The target was the FAD assembly factor SdhE from Gammaproteobacteria: MSELSKLRWRCRRGAKELDVMFERYLEKGYAQSSEADRQAFDKLLEIQDPKLLRYMLSQEAPDSQELLDIVSKIQSIPPN

The starting antibody Fv, with heavy (HC) and light (LC) chains each numbered sequentially: VH: EVQLVESGGGLVQPGGSLRLSCAASGFSLGTHQMHWVRQAPGKGLEWVASIFPNIDFKSYADSVKGRFTISADTSKNTAYLQMNSLRAEDTAVYYCARNINFRFSYWGQGTLVTVSS VL: DIQMTQSPSSLSASVGDRVTITCRASQSIYNYLAWYQQKPGKAPKLLIYSASNLQSGVPSRFSGSRSGTDFTLTISSLQPEDFATYYCQQQLTTPATFGQGTKVEIK

Predicted structure:
């Protein structure tokens, strides 16, 4: 299984908002992301869905600058 | 440069309606979260509503829920606040503001809404 | 909701004075605290974000600090243009909440 396929599997959370935002990031942003952003994204994906959803919908700020930065980057990706 | 310009304020009777506009320039509205914050005369700041147009996610303060509707037209780079069933306590200067990293870095000049008989 | 309590409500000071304004959060907000300056008839202007980071273009006489849930805005040498009302705002969670404001008047 490719690293990208493993990553796509981790991004399928079952919440519509998360799935849409992460798929956009994988399609449009991930390849251009720095190593620091990719490492932050790995950490972000380890967060349980209720808290992750609050972060991605800006209902709660993440507790580190690296998470704040990757959340902001994903949020900035426009819809198709 | 980033600019936000509010319009649509005015004098309205209780129970009336107004629509406020926030025209954005220097950035794409579709990739940012926009907020309305109001300030009653001589009072402090109160958050009113927000929109994340990217996923059409909206939230409202309890004081306006059910009466106000926030929206955005990304093709016009403009956010809106439809205010219905207005009350005297809604009298305020209404600001739009852009949220970046959970802070309000950019504000418009504000538009005054006066609700009185 | 997270309550933000500012003190004092107002103060009078002379040009050149060191001015300190405090803001207390009703629960931990980590460093997610912003300070704004507002002059009459104008929109708020961001001064400090994340408790201690100076916003671009803001004079270095402004500084922010944190001790637990207590936050302080300091103006090291008050200038005539610093007449304003100052607000704190927690940036941890929605709804965004502000302190009631501190009016700074020059004697």
């Amino acid at each position: 299984m490719s690293e990208l396929s493993k990553l796509r599997w981790r991004c399928r959370r079952g919440a519509k908002e998360l799935d849409v935002m992460f798929e956009r990031y994988l399609e449009k942003g991930y390849a251009q992301s720095s190593e620091a952003d990719r490492q932050a994204f790995d950490k972000l994906l380890e967060i349980q869905d209720p808290k992750l959803l609050r972060y991605m919908l800006s209902q709660e700020a993440p507790d580190s600058q690296e998470l704040l930065d990757i959340v902001s980057k994903i949020q900035s990706i426009p819809p198709n | 440069e980033v600019q936000l310009v509010e319009s649509g304020g005015g004098l309205v009777q209780p129970g009336g309606s107004l629509r406020l506009s926030c025209a954005a320039s220097g950035f794409s509205l579709g990739t940012h979260q926009m907020h309305w914050v109001r300030q009653a005369p001589g009072k402090g700041l109160e958050w009113v509503a927000s929109i994340f147009p990217n996923i059409d996610f909206k939230s409202y303060a309890d004081s306006v829920k059910g009466r106000f509707t926030i929206s955005a037209d990304t093709s016009k780079n403009t956010a809106y606040l439809q205010m219905n069933s207005l009350r005297a306590e809604d009298t305020a200067v209404y600001y739009c503001a852009r949220n970046i990293n959970f802070r309000f870095s950019y504000w418009g000049q504000g538009t005054l809404v006066t609700v009185s008989s | 909701d997270i309550q933000m309590t500012q003190s004092p409500s107002s103060l009078s000071a002379s040009v050149g004075d060191r001015v300190t304004i405090t803001c207390r959060a009703s629960q931990s907000i980590y460093n997610y605290l912003a300070w704004y300056q507002q002059k009459p008839g104008k929109a708020p202007k961001l001064l400090i974000y994340s408790a201690s980071n100076l916003q671009s273009g803001v004079p270095s006489r402004f500084s922010g600090s944190r001790s637990g849930t207590d936050f302080t805005l300091t103006i090291s040498s008050l200038q005539p243009e610093d007449f304003a009302t100052y607000y704190c705002q927690q940036q941890l969670t929605t709804p965004a909440t502000f302190g009631q404001g501190t009016k700074v008047e020059i004697k």

All structures and binding outcomes described here came from a structure prediction model, not from measurement.

## HC position 52

Substituting HC Phe52 to Leu, in CDR-H2, was expected to help. The ring had rested against target Met21 and Gln75, whereas the smaller leucine lay against target Leu57. HC Asn54 gained contacts with target Ser76 and Pro79, and HC Ser59 gained a hydrogen bond to target Gln59. In exchange, HC Thr31 left target Pro78, and side-chain hydrogen bonds from HC Gln33 to target Ser58 and from HC Asn54 to target Arg24 disappeared. The loop may have settled better without the ring. This variant became the baseline.

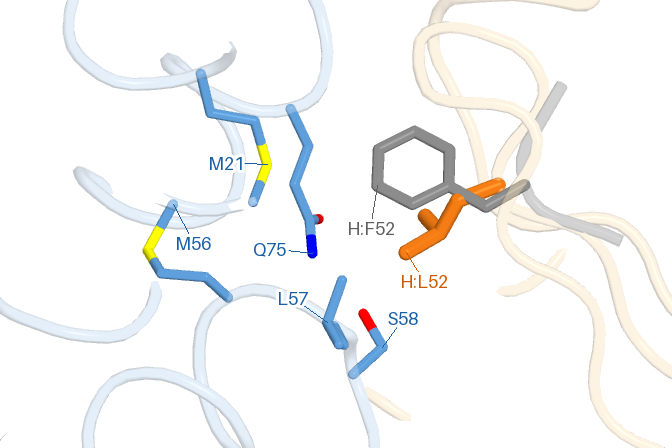
HC Phe52 to Leu, with the old side chain in gray, the new one in orange, and target residues including Met21, Leu57 and Gln75 in blue. These views use one predicted model apiece and draw its polar contacts as dashes; a bond that most other predictions lack is treated as absent in the text.

## LC position 91

With LC Gln91 to Lys, in CDR-L3, the modelled interaction got weaker. Both side chains only grazed target Ala61, so the contacts did not explain the loss. The baseline kept its glutamine.

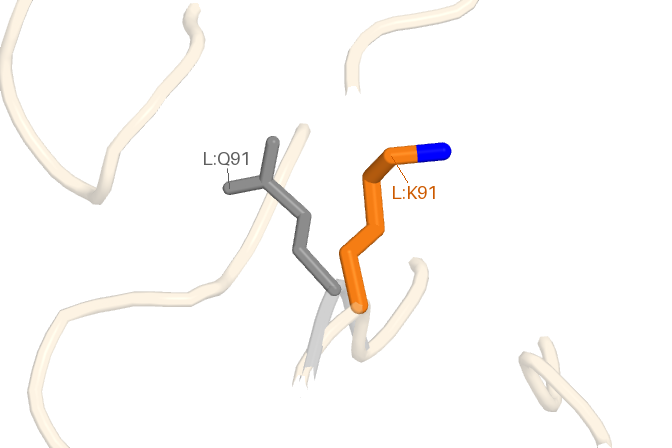
LC Gln91 to Lys, with no target residue near enough to be drawn.

## HC position 54 and LC position 94

Combining HC Asn54 to Val in CDR-H2 with LC Thr94 to Tyr in CDR-L3 was predicted to be strongly deleterious, and the complex could not be placed reliably. The asparagine had hydrogen-bonded to the backbone of target Gln75, Ser76 and Ile77, and the threonine to that of target Ser58. Valine has no polar group for such bonds, and tyrosine may have been too large to sit so near the target backbone. Either could have been responsible, and neither was kept.

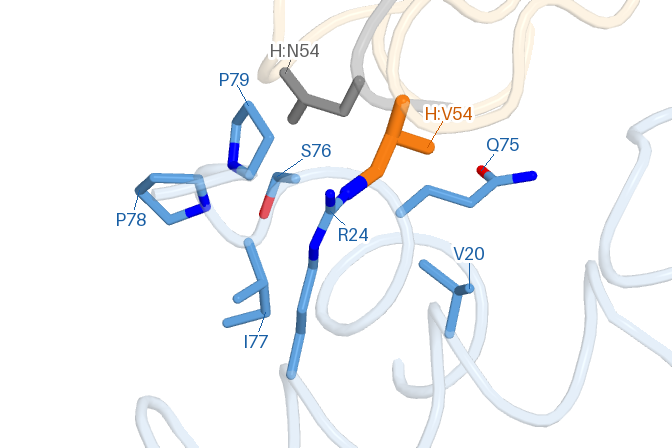
HC Asn54 to Val, shown with target Arg24 and the stretch from Gln75 to Pro79.

## HC positions 54 and 57

A variant carrying HC Asn54 to Glu and HC Phe57 to Ile, both in CDR-H2, was much less likely to bind, by the model. No dependable arrangement emerged. Unlike asparagine, glutamate cannot donate hydrogen bonds to backbone carbonyls, while isoleucine lacks the flat face that phenylalanine had laid on target Leu57 and Gln59. Their effects could not be separated, and the baseline stood.

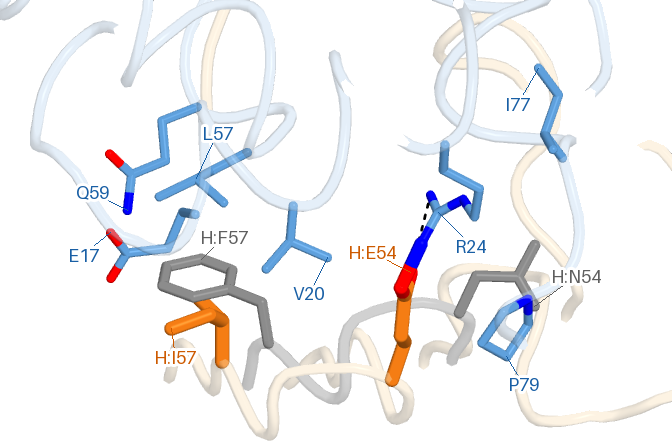
HC Asn54 to Glu and HC Phe57 to Ile, with target residues including Arg24, Leu57, Gln59 and Ile77.

## HC positions 52 and 101

HC Leu52 to Ile in CDR-H2, together with HC Asn101 to Arg in CDR-H3, was expected to hurt badly. The original residues had touched target Leu57 and Leu68, respectively, but the variant's position on the target was too uncertain to read new contacts. Branching nearer the backbone at 52, or a bulky guanidinium group at 101, might have disturbed the fit. Both substitutions were dropped.

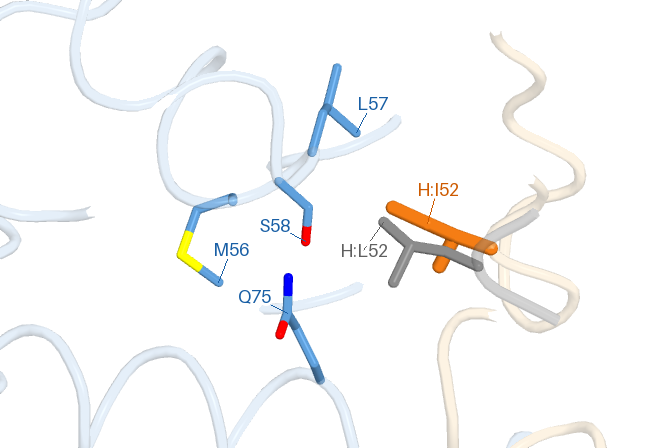
HC Leu52 to Ile, beside target Met56, Leu57, Ser58 and Gln75.

## LC position 32

LC Tyr32 to Glu, in CDR-L1, was expected to give a far weaker binder, with no trustworthy placement on the target. The tyrosine had covered target Ala61 and hydrogen-bonded to the backbone of target Pro62. Glutamate offers neither the ring nor the hydroxyl, and its charge may have been unwelcome near a loop carrying target Glu60 and Asp63. Tyrosine stayed.

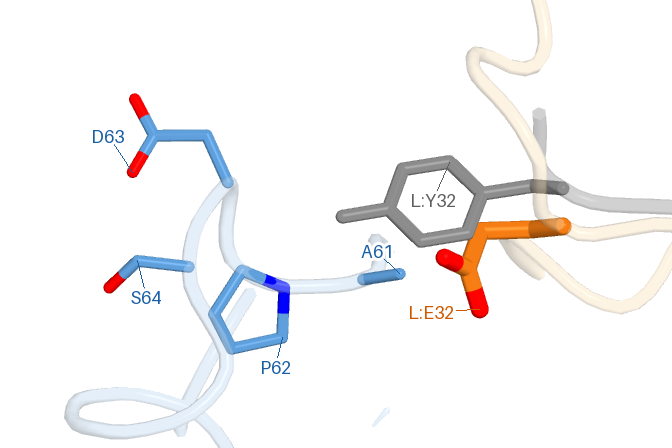
LC Tyr32 to Glu, laid onto the earlier design's pose, with target Ala61, Pro62, Asp63 and Ser64.

## HC positions 54 and 101

When HC Asn54 to Thr was paired with HC Asn101 to Lys, the modelled interaction got stronger. Threonine preserved the hydrogen bonds to target Arg24 and the Gln75 backbone, and packed against target Ser76 and Ile77 where asparagine had hydrogen-bonded. Lysine kept the contact with target Leu68, extended along Asp69 and Ser72, and formed a salt bridge with Asp69. HC Leu52 shifted from target Leu57 to Gln75, HC Thr31 regained target Pro78, and HC Phe102 lost target Pro62.

The salt bridge was an attractive explanation, but neither substitution was tested alone. Nor did charge guarantee a benefit, since the earlier variant containing HC Arg101 had fared poorly. Both substitutions entered the baseline.

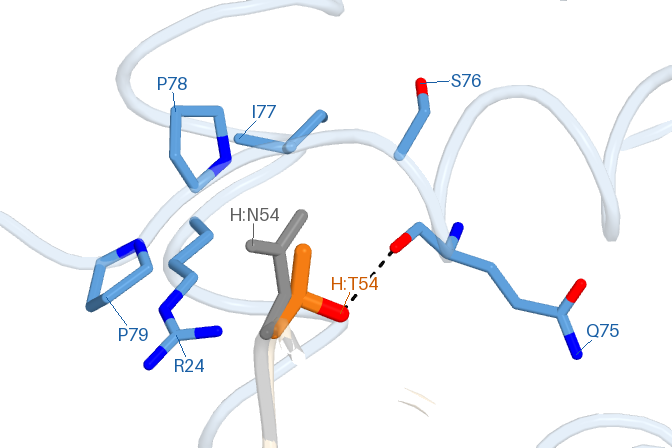
HC Asn54 to Thr, shown with target Arg24 and residues Gln75 through Pro79.

## HC position 102

HC Phe102 to Arg, in CDR-H3, made the antibody much less likely to bind, by the model. The ring had nestled among target Ser58, Glu60, Ala61 and Leu68. Arginine still touched Ala61 and Leu68 and hydrogen-bonded to the Ser58 backbone, but contacts made by HC Thr31, Ser59 and Lys101 fell away. A flexible, charged side chain was probably a poor replacement for a ring on this partly nonpolar surface. It was not retained.

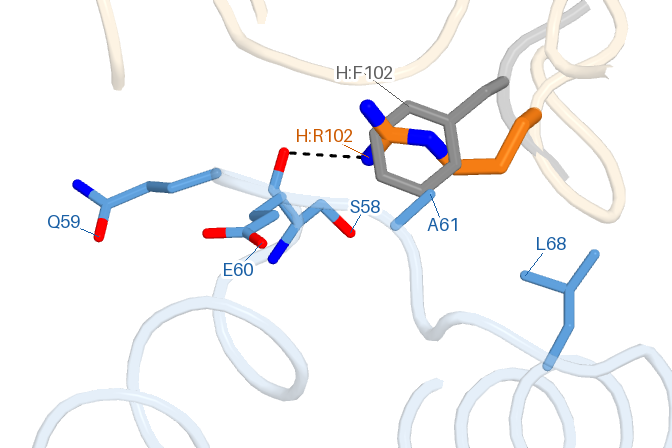
HC Phe102 to Arg, among target Ser58, Gln59, Glu60, Ala61 and Leu68.

## HC positions 57 and 59

The CDR-H2 pair HC Phe57 to Ile and HC Ser59 to Ala was predicted to be highly deleterious. Isoleucine held on to target Leu57 but no longer reached target Gln59, and alanine could not make the serine's hydrogen bond to that same glutamine. LC Thr94 also stopped packing against it, and HC Thr31 lost target Pro78. Releasing target Gln59 from several sides plausibly accounted for the damage, though neither substitution could be singled out. The baseline was unchanged.

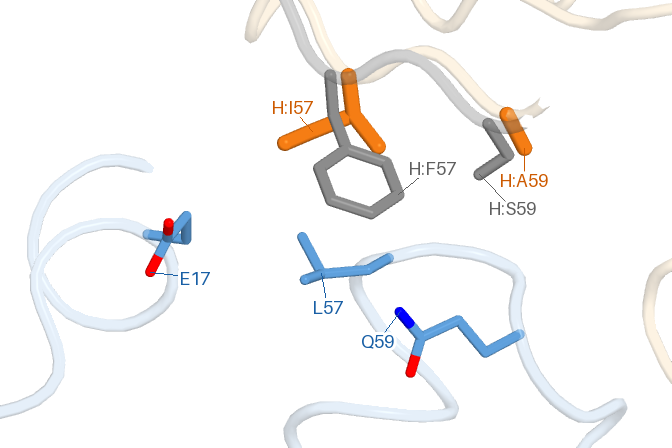
HC Phe57 to Ile and HC Ser59 to Ala, with target Glu17, Leu57 and Gln59.

## HC positions 31 and 54

HC Thr31 to Phe in CDR-H1, made alongside HC Thr54 to Tyr, was expected to hurt considerably. Phenylalanine added target Pro79 to the existing contacts with Ser76 and Pro78. Tyrosine, however, lay against target Met21 and Arg24, giving up the threonine's hydrogen bonds and its packing on target Ser76 and Ile77. HC Leu52 also lost target Gln75. The ring at 54 looked the likelier culprit, although the pairing left that unproven. Both threonines remained.

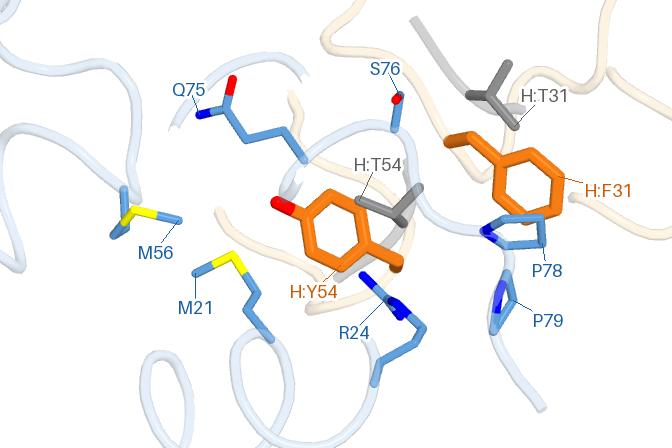
HC Thr54 to Tyr and HC Thr31 to Phe, with target residues including Met21, Arg24, Ser76 and Pro78.

## HC position 33

HC Gln33 to Ser, in CDR-H1, was predicted to be neutral. The glutamine had only brushed target Ser58, and serine made no consistent contact. Neighboring HC His32 picked up target Ser72 and Gln75, while HC Leu52 lost target Gln75 and HC Thr54 lost its hydrogen bonds. These shifts may have cancelled out, and the baseline kept glutamine.

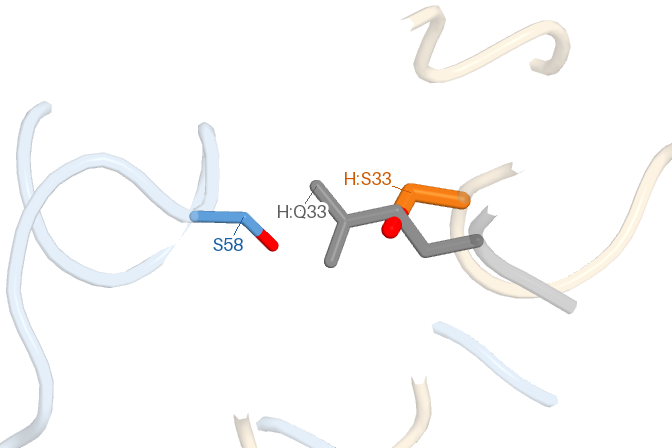
HC Gln33 to Ser, next to target Ser58.

## HC position 102

With HC Phe102 to Thr, the modelled interaction got far weaker, and no reliable complex was found. Threonine was presumably too short to span the surface from target Ser58 and Ala61 across to Leu68. Taken with the arginine result, this suggested a need for both bulk and nonpolar character. Phenylalanine stayed.

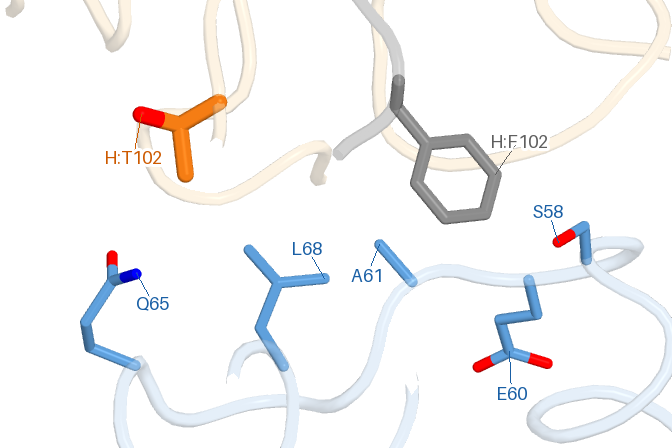
HC Phe102 to Thr, laid onto the earlier design's pose, with target Ser58, Glu60, Ala61, Gln65 and Leu68.

## HC position 59

HC Ser59 to Thr was expected to make little difference. The hydrogen bond to target Gln59 gave way to a marginal contact, and HC Thr31 lost target Pro78. That bond therefore seemed dispensable, which cast suspicion on the isoleucine in both poorly faring variants containing HC Ile57, without isolating it. Serine was retained.

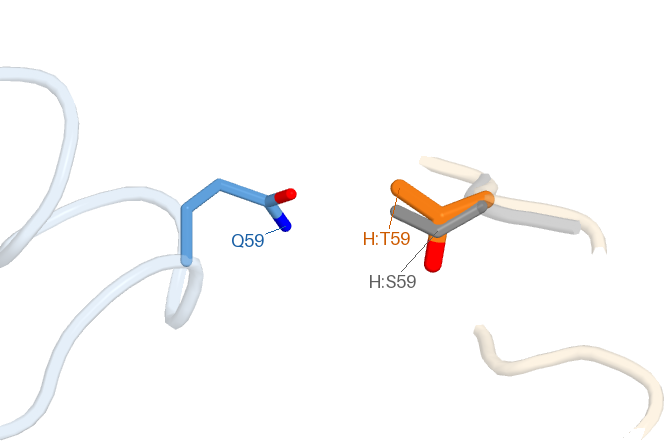
HC Ser59 to Thr, beside target Gln59.

## HC position 102

HC Phe102 to Tyr was expected to yield a weaker binder, though the loss was smaller than with arginine or threonine. The ring kept target Ala61 and Leu68 and gained Pro62, but it lost Ser58 and exchanged packing on Glu60 for a hydrogen bond to that residue's backbone. Accommodating the hydroxyl may have nudged the ring from its preferred seat. The baseline again kept phenylalanine.

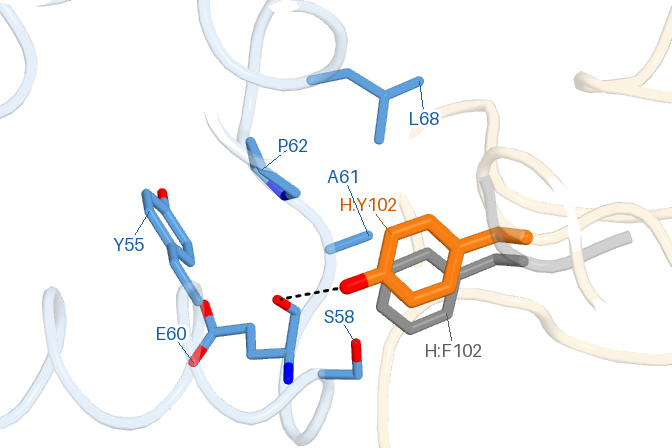
HC Phe102 to Tyr, among target Tyr55, Ser58, Glu60, Ala61, Pro62 and Leu68.

## LC position 92

LC Leu92 to Lys, in CDR-L3, was predicted to be beneficial. Leucine had contributed only a main-chain hydrogen bond with target Ala61. Lysine kept it, bonded to the Ala61 backbone through its side chain too, and formed salt bridges with target Glu60 and Asp63. HC Phe102 traded target Glu60 for Pro62, LC Tyr32 reached target Leu68, and HC Lys101 lost its packing on target Asp69 while keeping the salt bridge. A positive charge appeared to complement this acidic loop, provided it could reach the carboxylates, which lysine at LC position 91 had not. This variant became the baseline.

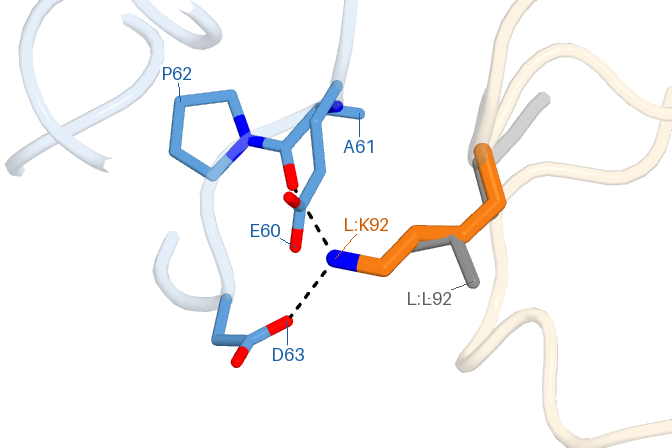
LC Leu92 to Lys, with target Glu60, Ala61, Pro62 and Asp63.

## LC position 94

LC Thr94 to Ala left the modelled interaction about as strong as before. The hydrogen bond to the target Ser58 backbone vanished, but the main-chain bond and packing with target Gln59 survived. LC Thr93 gained a hydrogen bond to target Glu60, and LC Tyr32 lost target Leu68. The position seemed to rely more on its backbone and small size than on the hydroxyl. Threonine was kept.

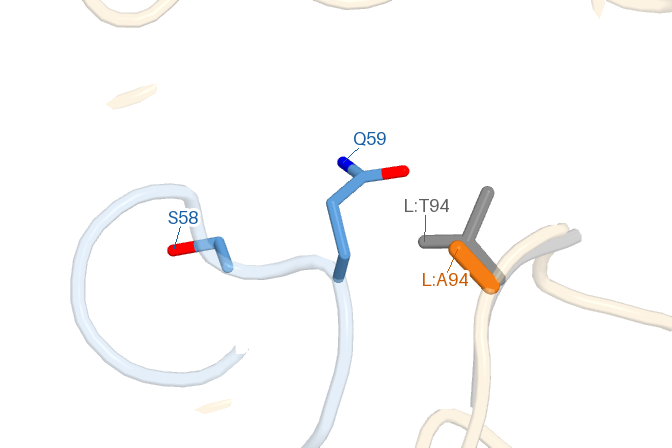
LC Thr94 to Ala, beside target Ser58 and Gln59.

## The resulting design

The best design carried HC Phe52 to Leu, HC Asn54 to Thr, HC Asn101 to Lys and LC Leu92 to Lys. It was expected to be a much stronger binder than the starting antibody, and its interface was modelled with confidence.

Its sequence was: VH: EVQLVESGGGLVQPGGSLRLSCAASGFSLGTHQMHWVRQAPGKGLEWVASILPTIDFKSYADSVKGRFTISADTSKNTAYLQMNSLRAEDTAVYYCARNIKFRFSYWGQGTLVTVSS VL: DIQMTQSPSSLSASVGDRVTITCRASQSIYNYLAWYQQKPGKAPKLLIYSASNLQSGVPSRFSGSRSGTDFTLTISSLQPEDFATYYCQQQKTTPATFGQGTKVEIK

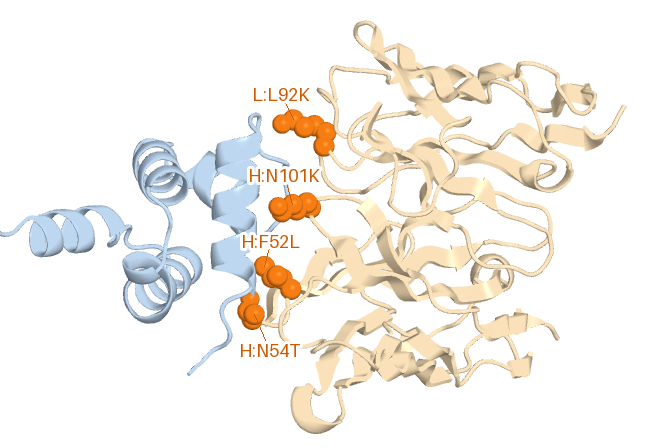
The whole final complex, with the target in pale blue, the binder in pale orange, and side chains that differ from the start as orange spheres.

The predictions favored a binder that gripped the target loop from Ser58 to Asp63 and the neighboring Leu68 with aromatic rings: phenylalanine at HC 102 and tyrosine at LC 32. They also favored lysines within reach of acidic residues, most clearly at LC 92 for target Glu60 and Asp63, and probably at HC 101 for target Asp69.

In CDR-H2, the preference was for leucine over phenylalanine at HC 52 and, on evidence from paired substitutions, a small polar residue at HC 54 beside target Arg24 and Gln75 to Ile77, and a ring at HC 57 over target Leu57 and Gln59. HC Ile55 covered target Glu17, Val20 and Met21 but was never varied. HC 33, HC 59 and LC 94 tolerated the small residues tried singly.

The predictions argued against shrinking HC Phe102 or making it more polar, replacing LC Tyr32 with an acid, placing lysine at LC 91, and, less certainly, putting bulky rings at HC 54 or LC 94.